# Nanobody design against a Corynebacterium DUF3168 domain-containing protein

Target sequence: MTDQRWGFPAHDDVVMNLLEDTFDTELVWVGSWEPDQDTADEYLATVIVTDNGYNTIDEERWATVEIEVQAEKRADAKRLAAEVATVLNALPGRDVRGVLVDDVVENTGPRMVGDIDHTKRTYGMVYTLAFRKQIVEGD

Starting nanobody (the binder), numbered sequentially like the target: EVQLVESGGGLVQAGGSLRLSCVASGITISDDILAWYRQPPGNERDWVATIGPFVTDYADSVKGRFTVSRDNAKNTLYLQMNSLEPEDTATYYCWDNDNDIWGQGTLVTVSS

Here is the predicted structure of the unmutated complex.
Amino acid sequence: MTDQRWGFPAHDDVVMNLLEDTFDTELVWVGSWEPDQDTADEYLATVIVTDNGYNTIDEERWATVEIEVQAEKRADAKRLAAEVATVLNALPGRDVRGVLVDDVVENTGPRMVGDIDHTKRTYGMVYTLAFRKQIVEGD
Amino acid sequence: EVQLVESGGGLVQAGGSLRLSCVASGITISDDILAWYRQPPGNERDWVATIGPFVTDYADSVKGRFTVSRDNAKNTLYLQMNSLEPEDTATYYCWDNDNDIWGQGTLVTVSS
């Protein structure tokens, strides 16, 4: 895709692209939906990135993602969540596949989310990313 | 006592290579999130690279030139630095995220 436009990037895509570029995707599934059980079973852990909205103030967009990390073992979920937090906190001023991220705010760092069915261990976190308008690709 | 000790720094000409080591004692770092930072003279400490069980990440300025790795049997974190530039001159620190422990640093000077 070579379409370009002046605007704001899709913040959930930016985060998913970052995680795909920095994590071992043979071990970790990354997506915007919870995968079905058969798919989830092929990975050590899953990372779900959810669009949690944005505000645009003075030509700057402040956009929030909710990230959930799930794994069968609590230690794996906790470790992966900490790694996601580390990557996001190092993101300010960096380029993700041609998209500049101006700033990152950790709204809620990794925390255990209740043990719903005892087959998955879940850690959740919330981050807000700041973007300026820029040339973005359509894909 | 728990500590991280960096070594391998020194003076090198531009285009050269160095390998830094960070040896941990008093803790096992095999499953930890570990990082390298650097502090150029007169400047703030900058993030360089991170390694964990699932992640490997690099600052844009070093991507493709630096490689972070670990040897769990030696309880050691490494930073292989290739194609060094004068802008890489800094004191390099290792950091254990899990224990929030820093080493004392090793100086790297890259001359043109």

All structures and binding outcomes here are computed rather than measured.

## Trial 1

Q: Binder G52, in CDR2, only grazes target E83. What does G52Y do?

A: It is expected to hurt badly, and no reliable pose emerges. Glycine has no side chain, so a large ring probably cannot fit against the target's helix here.

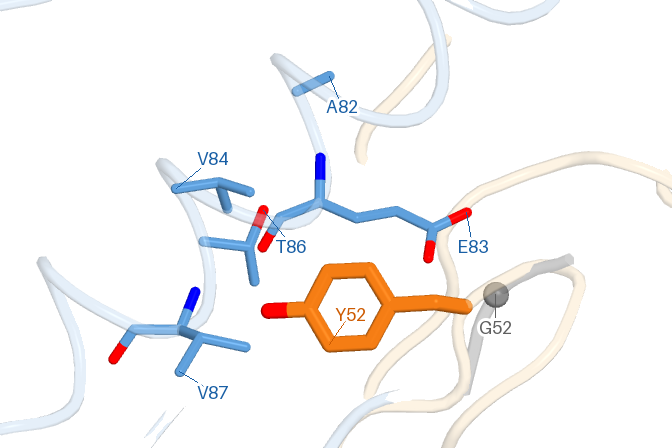
G52Y overlaid on the earlier pose near target E83 and V87, with the old side chain gray, the new orange and target residues blue. Throughout, dashed lines are the polar contacts of just the one model drawn; the description keeps to bonds found in a majority of the models.

## Trial 2

Q: Binder G52 brushes target E83, and Y58 in CDR2 makes a backbone hydrogen bond to target R94. How does G52P+Y58Q fare?

A: The pair is expected to reduce affinity sharply, leaving the pose uncertain. Proline may distort the loop, but either edit could be responsible.

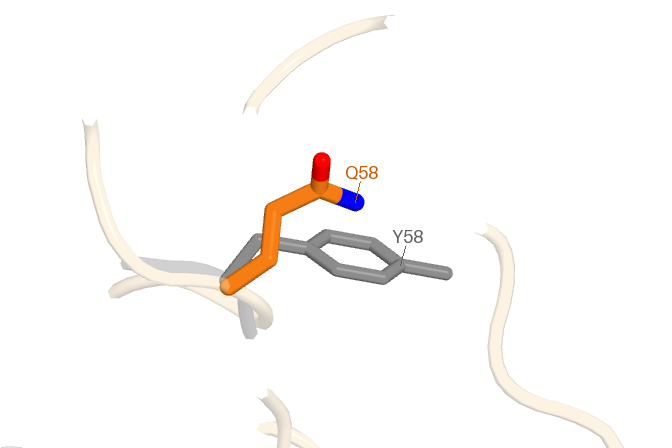
Y58Q overlaid on the earlier pose, with no target residue close enough to draw.

## Trial 3

Q: Besides G52 near target E83, CDR2 carries F54, nestled among target F23, L27, V28, L44, R79, L80 and E83. What about G52R+F54V?

A: These edits are expected to hurt greatly, and the binder finds no convincing placement. Arginine may crowd position 52, while valine may leave the largely hydrophobic pocket underfilled.

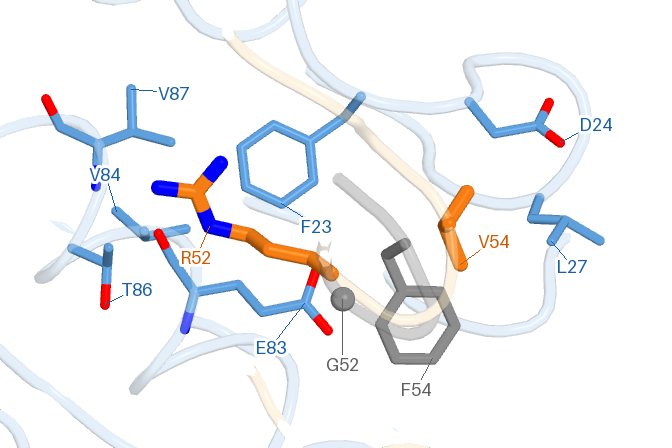
G52R+F54V overlaid on the earlier pose near target F23, L27 and E83.

## Trial 4

Q: Binder F54 fills that pocket, and T56 in CDR2 pairs backbone to backbone with target T22. What follows from F54Y+T56K?

A: The combination is expected to enhance affinity and becomes the running best. Y54 keeps most of the packing and adds a hydrogen bond to target D76, while K56 retains the backbone pairing. Binder D60 also gains a salt bridge to target R94. The new hydroxyl plausibly contributes, though neither edit is tested alone.

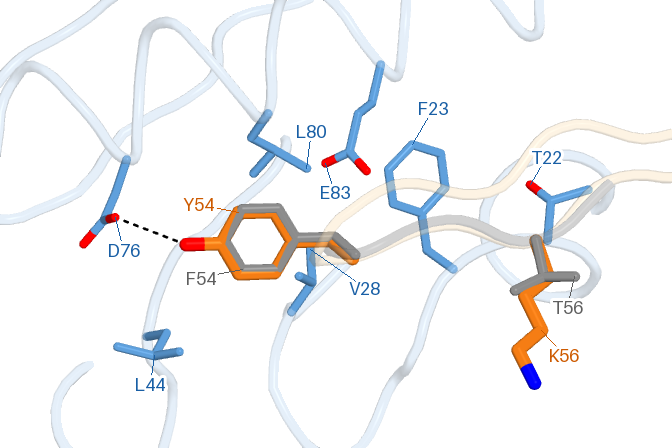
F54Y+T56K with target T22, F23, D76 and E83.

## Trial 5

Q: In CDR2, G52 skims target E83, and V55 rests against target T22, F23 and E83. How does G52L+V55L compare?

A: A large loss of affinity is expected, with no dependable pose. Crowding at position 52 again seems likely, although L55 may share the blame.

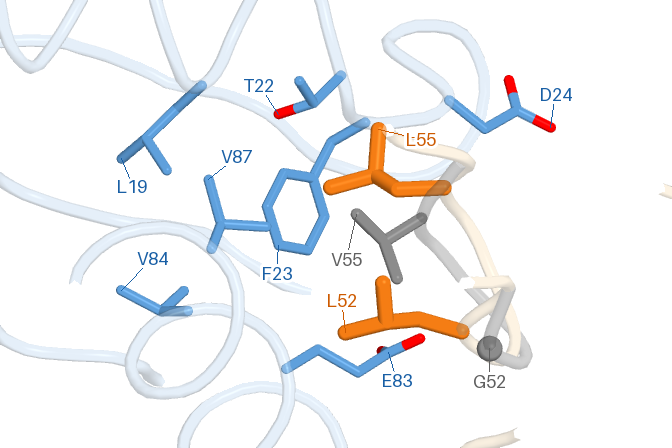
G52L+V55L overlaid on the earlier pose near target F23, E83 and V87.

## Trial 6

Q: Binder Y58 engages target R94 through a backbone hydrogen bond. What does Y58N do?

A: It is expected to hurt severely. N58 keeps that bond, so the contacts do not explain the drop. Perhaps the ring supports the binder's own structure.

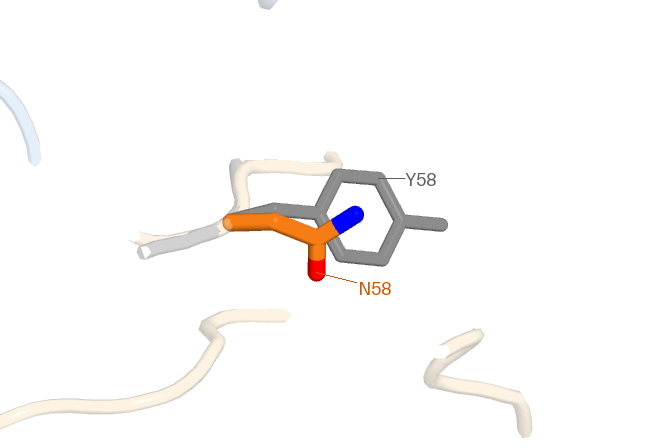
Y58N, with no target residue close enough to draw.

## Trial 7

Q: Binder Y54 hydrogen-bonds to target D76, and V55 touches target T22, F23 and E83. What comes of Y54F+V55L?

A: This pair is expected to reduce affinity. F54 stays in the pocket but cannot bond to D76, and L55 trades target T22 for V87. Binder W47 loses target A90, and binder D60 loses its salt bridge. The missing polar bonds may matter, but the edits cannot be separated.

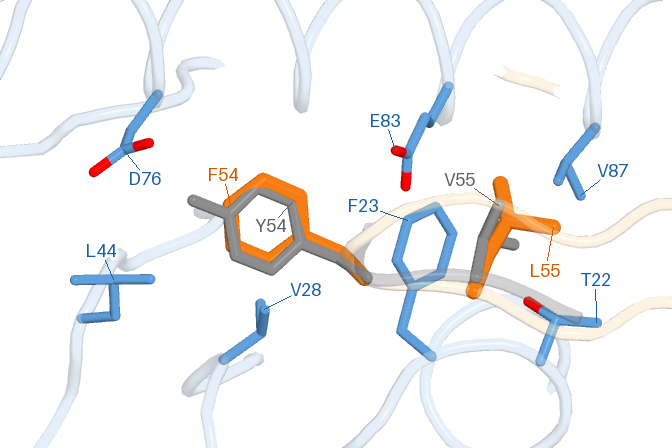
Y54F+V55L with target F23, D76, E83 and V87.

## Trial 8

Q: Binder P53, in CDR2, lies against target R79, and Y54 occupies the pocket. What happens with P53R+Y54R?

A: The edits are expected to hurt considerably, and no pose is trustworthy. Both add positive charge near target R79, and R54 would probably have to bury its charge among hydrophobic residues.

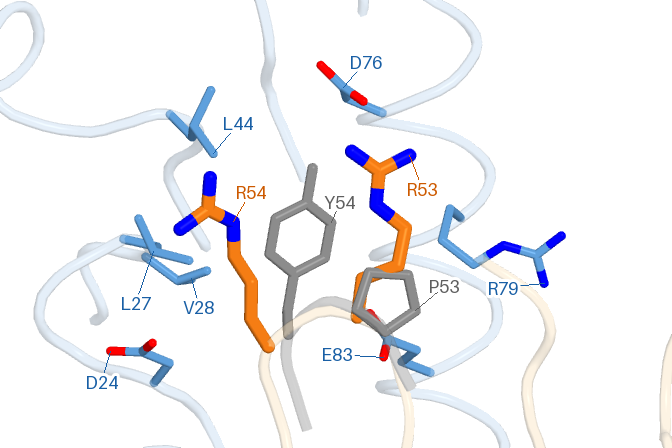
P53R+Y54R overlaid on the earlier pose near target D24, D76, R79 and E83.

## Trial 9

Q: Binder Y54 and V55 both pack against target F23 and E83. How does Y54I+V55N fare?

A: Together they are expected to reduce affinity steeply, without a settled pose. Isoleucine may fill the pocket less well than a flat ring, and polar asparagine may suit target F23 poorly.

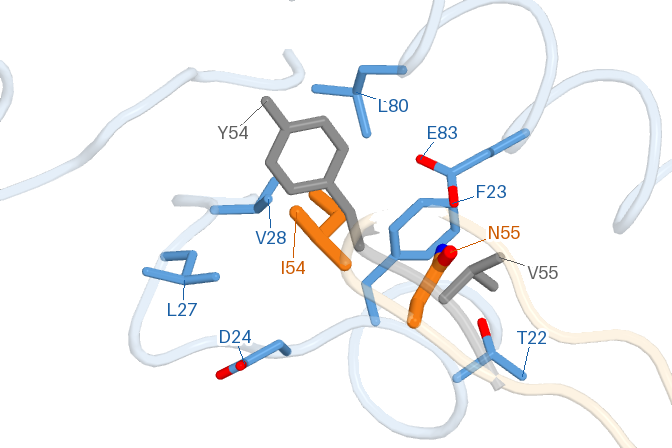
Y54I+V55N overlaid on the earlier pose near target F23, L27, L80 and E83.

## Trial 10

Q: Binder V55 contacts target T22 and F23 and makes a backbone hydrogen bond to target E83. What does V55M do?

A: It is expected to help and joins the running best. M55 still packs against F23 and E83 but loses the T22 contact and the hydrogen bond, so the contacts offer no clear explanation. A flexible, unbranched hydrophobic chain may simply fit better.

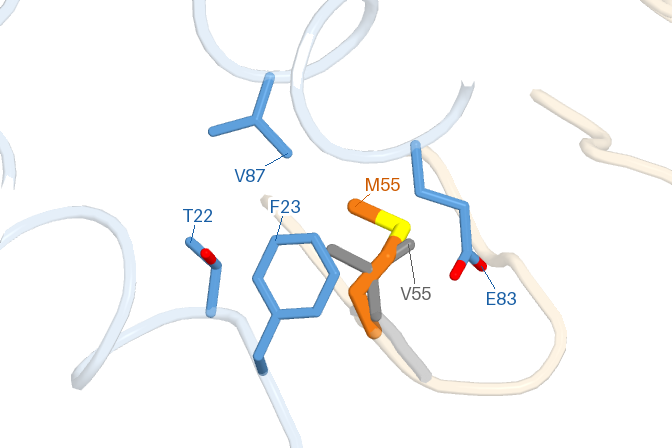
V55M with target T22, F23, E83 and V87.

## Trial 11

Q: Binder D98, in CDR3, forms a salt bridge with target R79. What is the effect of D98S?

A: Affinity is expected to stay about level, so D98 remains. S98 makes no lasting contact, and binder D31 loses its backbone bond to R79. Binder P53 and M55 gain contacts with target E83, which may compensate. The bridge appears dispensable.

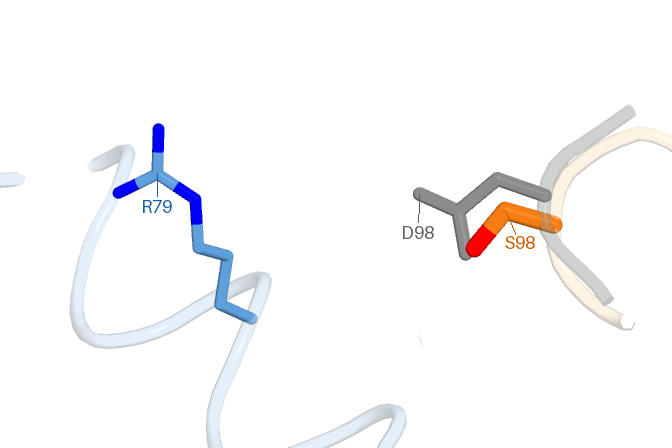
D98S with target R79.

## Trial 12

Q: Binder Y58 has its backbone bond to target R94, while N97 in CDR3 has no stable target contact. What about Y58F+N97Y?

A: Little change is expected, and neither edit is kept. F58 preserves the bond, and Y97 packs against target T86. Alongside Y58N, this suggests that the ring at 58 matters more than its hydroxyl.

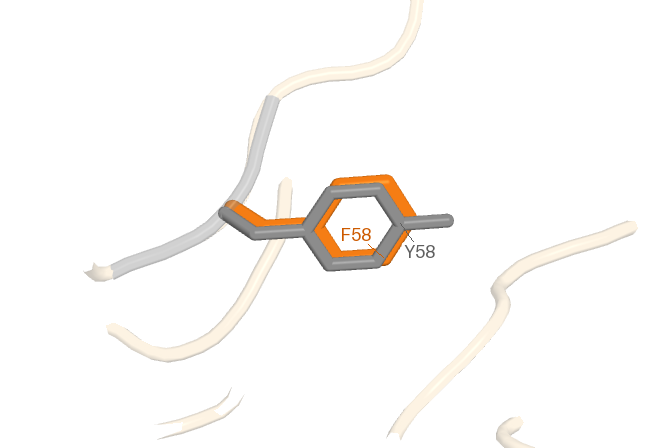
Y58F, with no target residue close enough to draw.

## Trial 13

Q: Binder D57, in CDR2, touches target T22 and forms a salt bridge with target R94. How does D57E compare?

A: It is expected to hurt substantially. E57 keeps both contacts, and binder M55 gains some. However, binder Y58 and D60 lose contacts with R94, W47 loses target A90, and D60 approaches the like-charged target D95. The longer side chain probably displaces this edge of the interface.

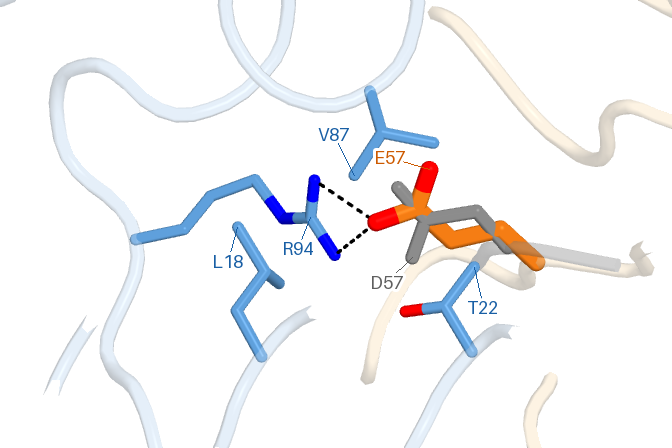
D57E with target T22, V87 and R94.

## Trial 14

Q: Binder Y54 sits among target F23, L44 and L80, and D57 pairs with target R94. What follows from Y54I+D57W?

A: The pair is expected to reduce affinity drastically, yielding no credible pose. Losing the pocket's ring or replacing a short acid with bulky tryptophan could each account for this.

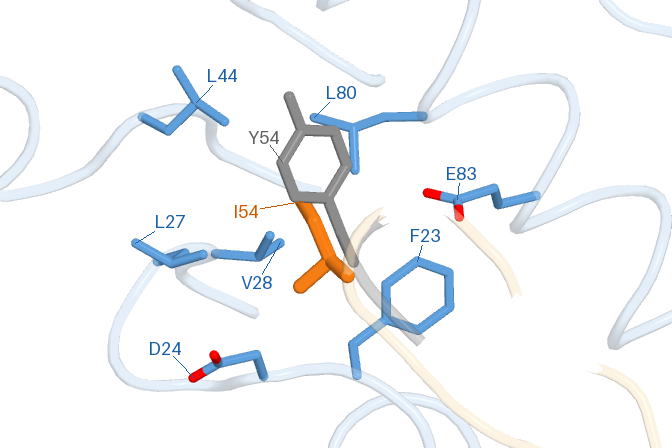
Y54I overlaid on the earlier pose near target F23, L44, L80 and E83.

## Trial 15

Q: Binder P53 leans on target R79, and N97 makes no consistent target contact. What does P53V+N97Q do?

A: These edits are expected to help, and both enter the running best. V53 keeps the packing and adds a backbone hydrogen bond to target E83, plausibly through the amide hydrogen that proline lacks. The longer Q97 hydrogen-bonds to target T86. Binder I33 also reaches T86, and M55 reaches target V87. Either edit may drive the gain.

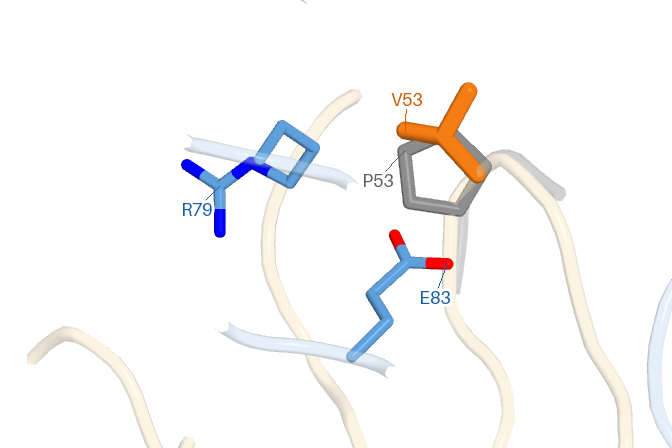
P53V with target R79 and E83.

## Trial 16

Q: Binder D100, in CDR3, has no persistent contact with the target. What happens with D100G?

A: It is expected to make little difference, so D100 stays. G100 makes no steady contact either, suggesting that this position lies outside the interface.

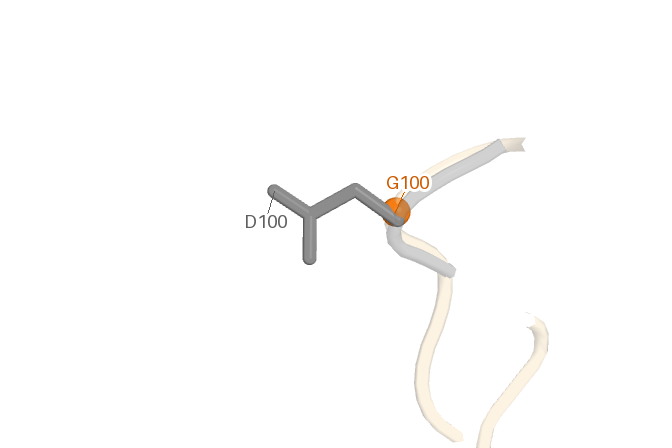
D100G, with no target residue close enough to draw.

## What the predictions favor

The overall best design carries P53V+F54Y+V55M+T56K+N97Q. It has a confidently modelled interface and is expected to bind far better than the start.

Final sequence: EVQLVESGGGLVQAGGSLRLSCVASGITISDDILAWYRQPPGNERDWVATIGVYMKDYADSVKGRFTVSRDNAKNTLYLQMNSLEPEDTATYYCWDQDNDIWGQGTLVTVSS

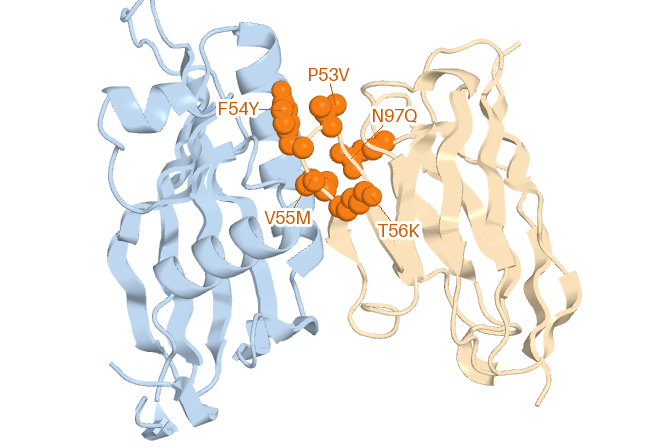
The final complex, with the target pale blue, the binder pale orange and changed side chains as orange spheres.

The predictions favor an interface carried by CDR2. Binder position 54 suits an aromatic ring in the pocket around target F23 and L80, with tyrosine able to reach target D76. Position 55 favors flexible, hydrophobic methionine against target F23 and V87. Position 56 pairs with target T22 through its backbone, so lysine's own contribution is uncertain. Valine at 53 and glutamine at 97, tested only together, add hydrogen bonds to target E83 and T86.

The models also favor keeping glycine at binder position 52, a short aspartate at 57 facing target R94, and a ring at 58. Positions 98 and 100 appear more tolerant. The changes to avoid are a side chain at 52, a larger residue at 57, a small polar residue at 58 and a nonaromatic one at 54, though that last warning rests on paired edits alone.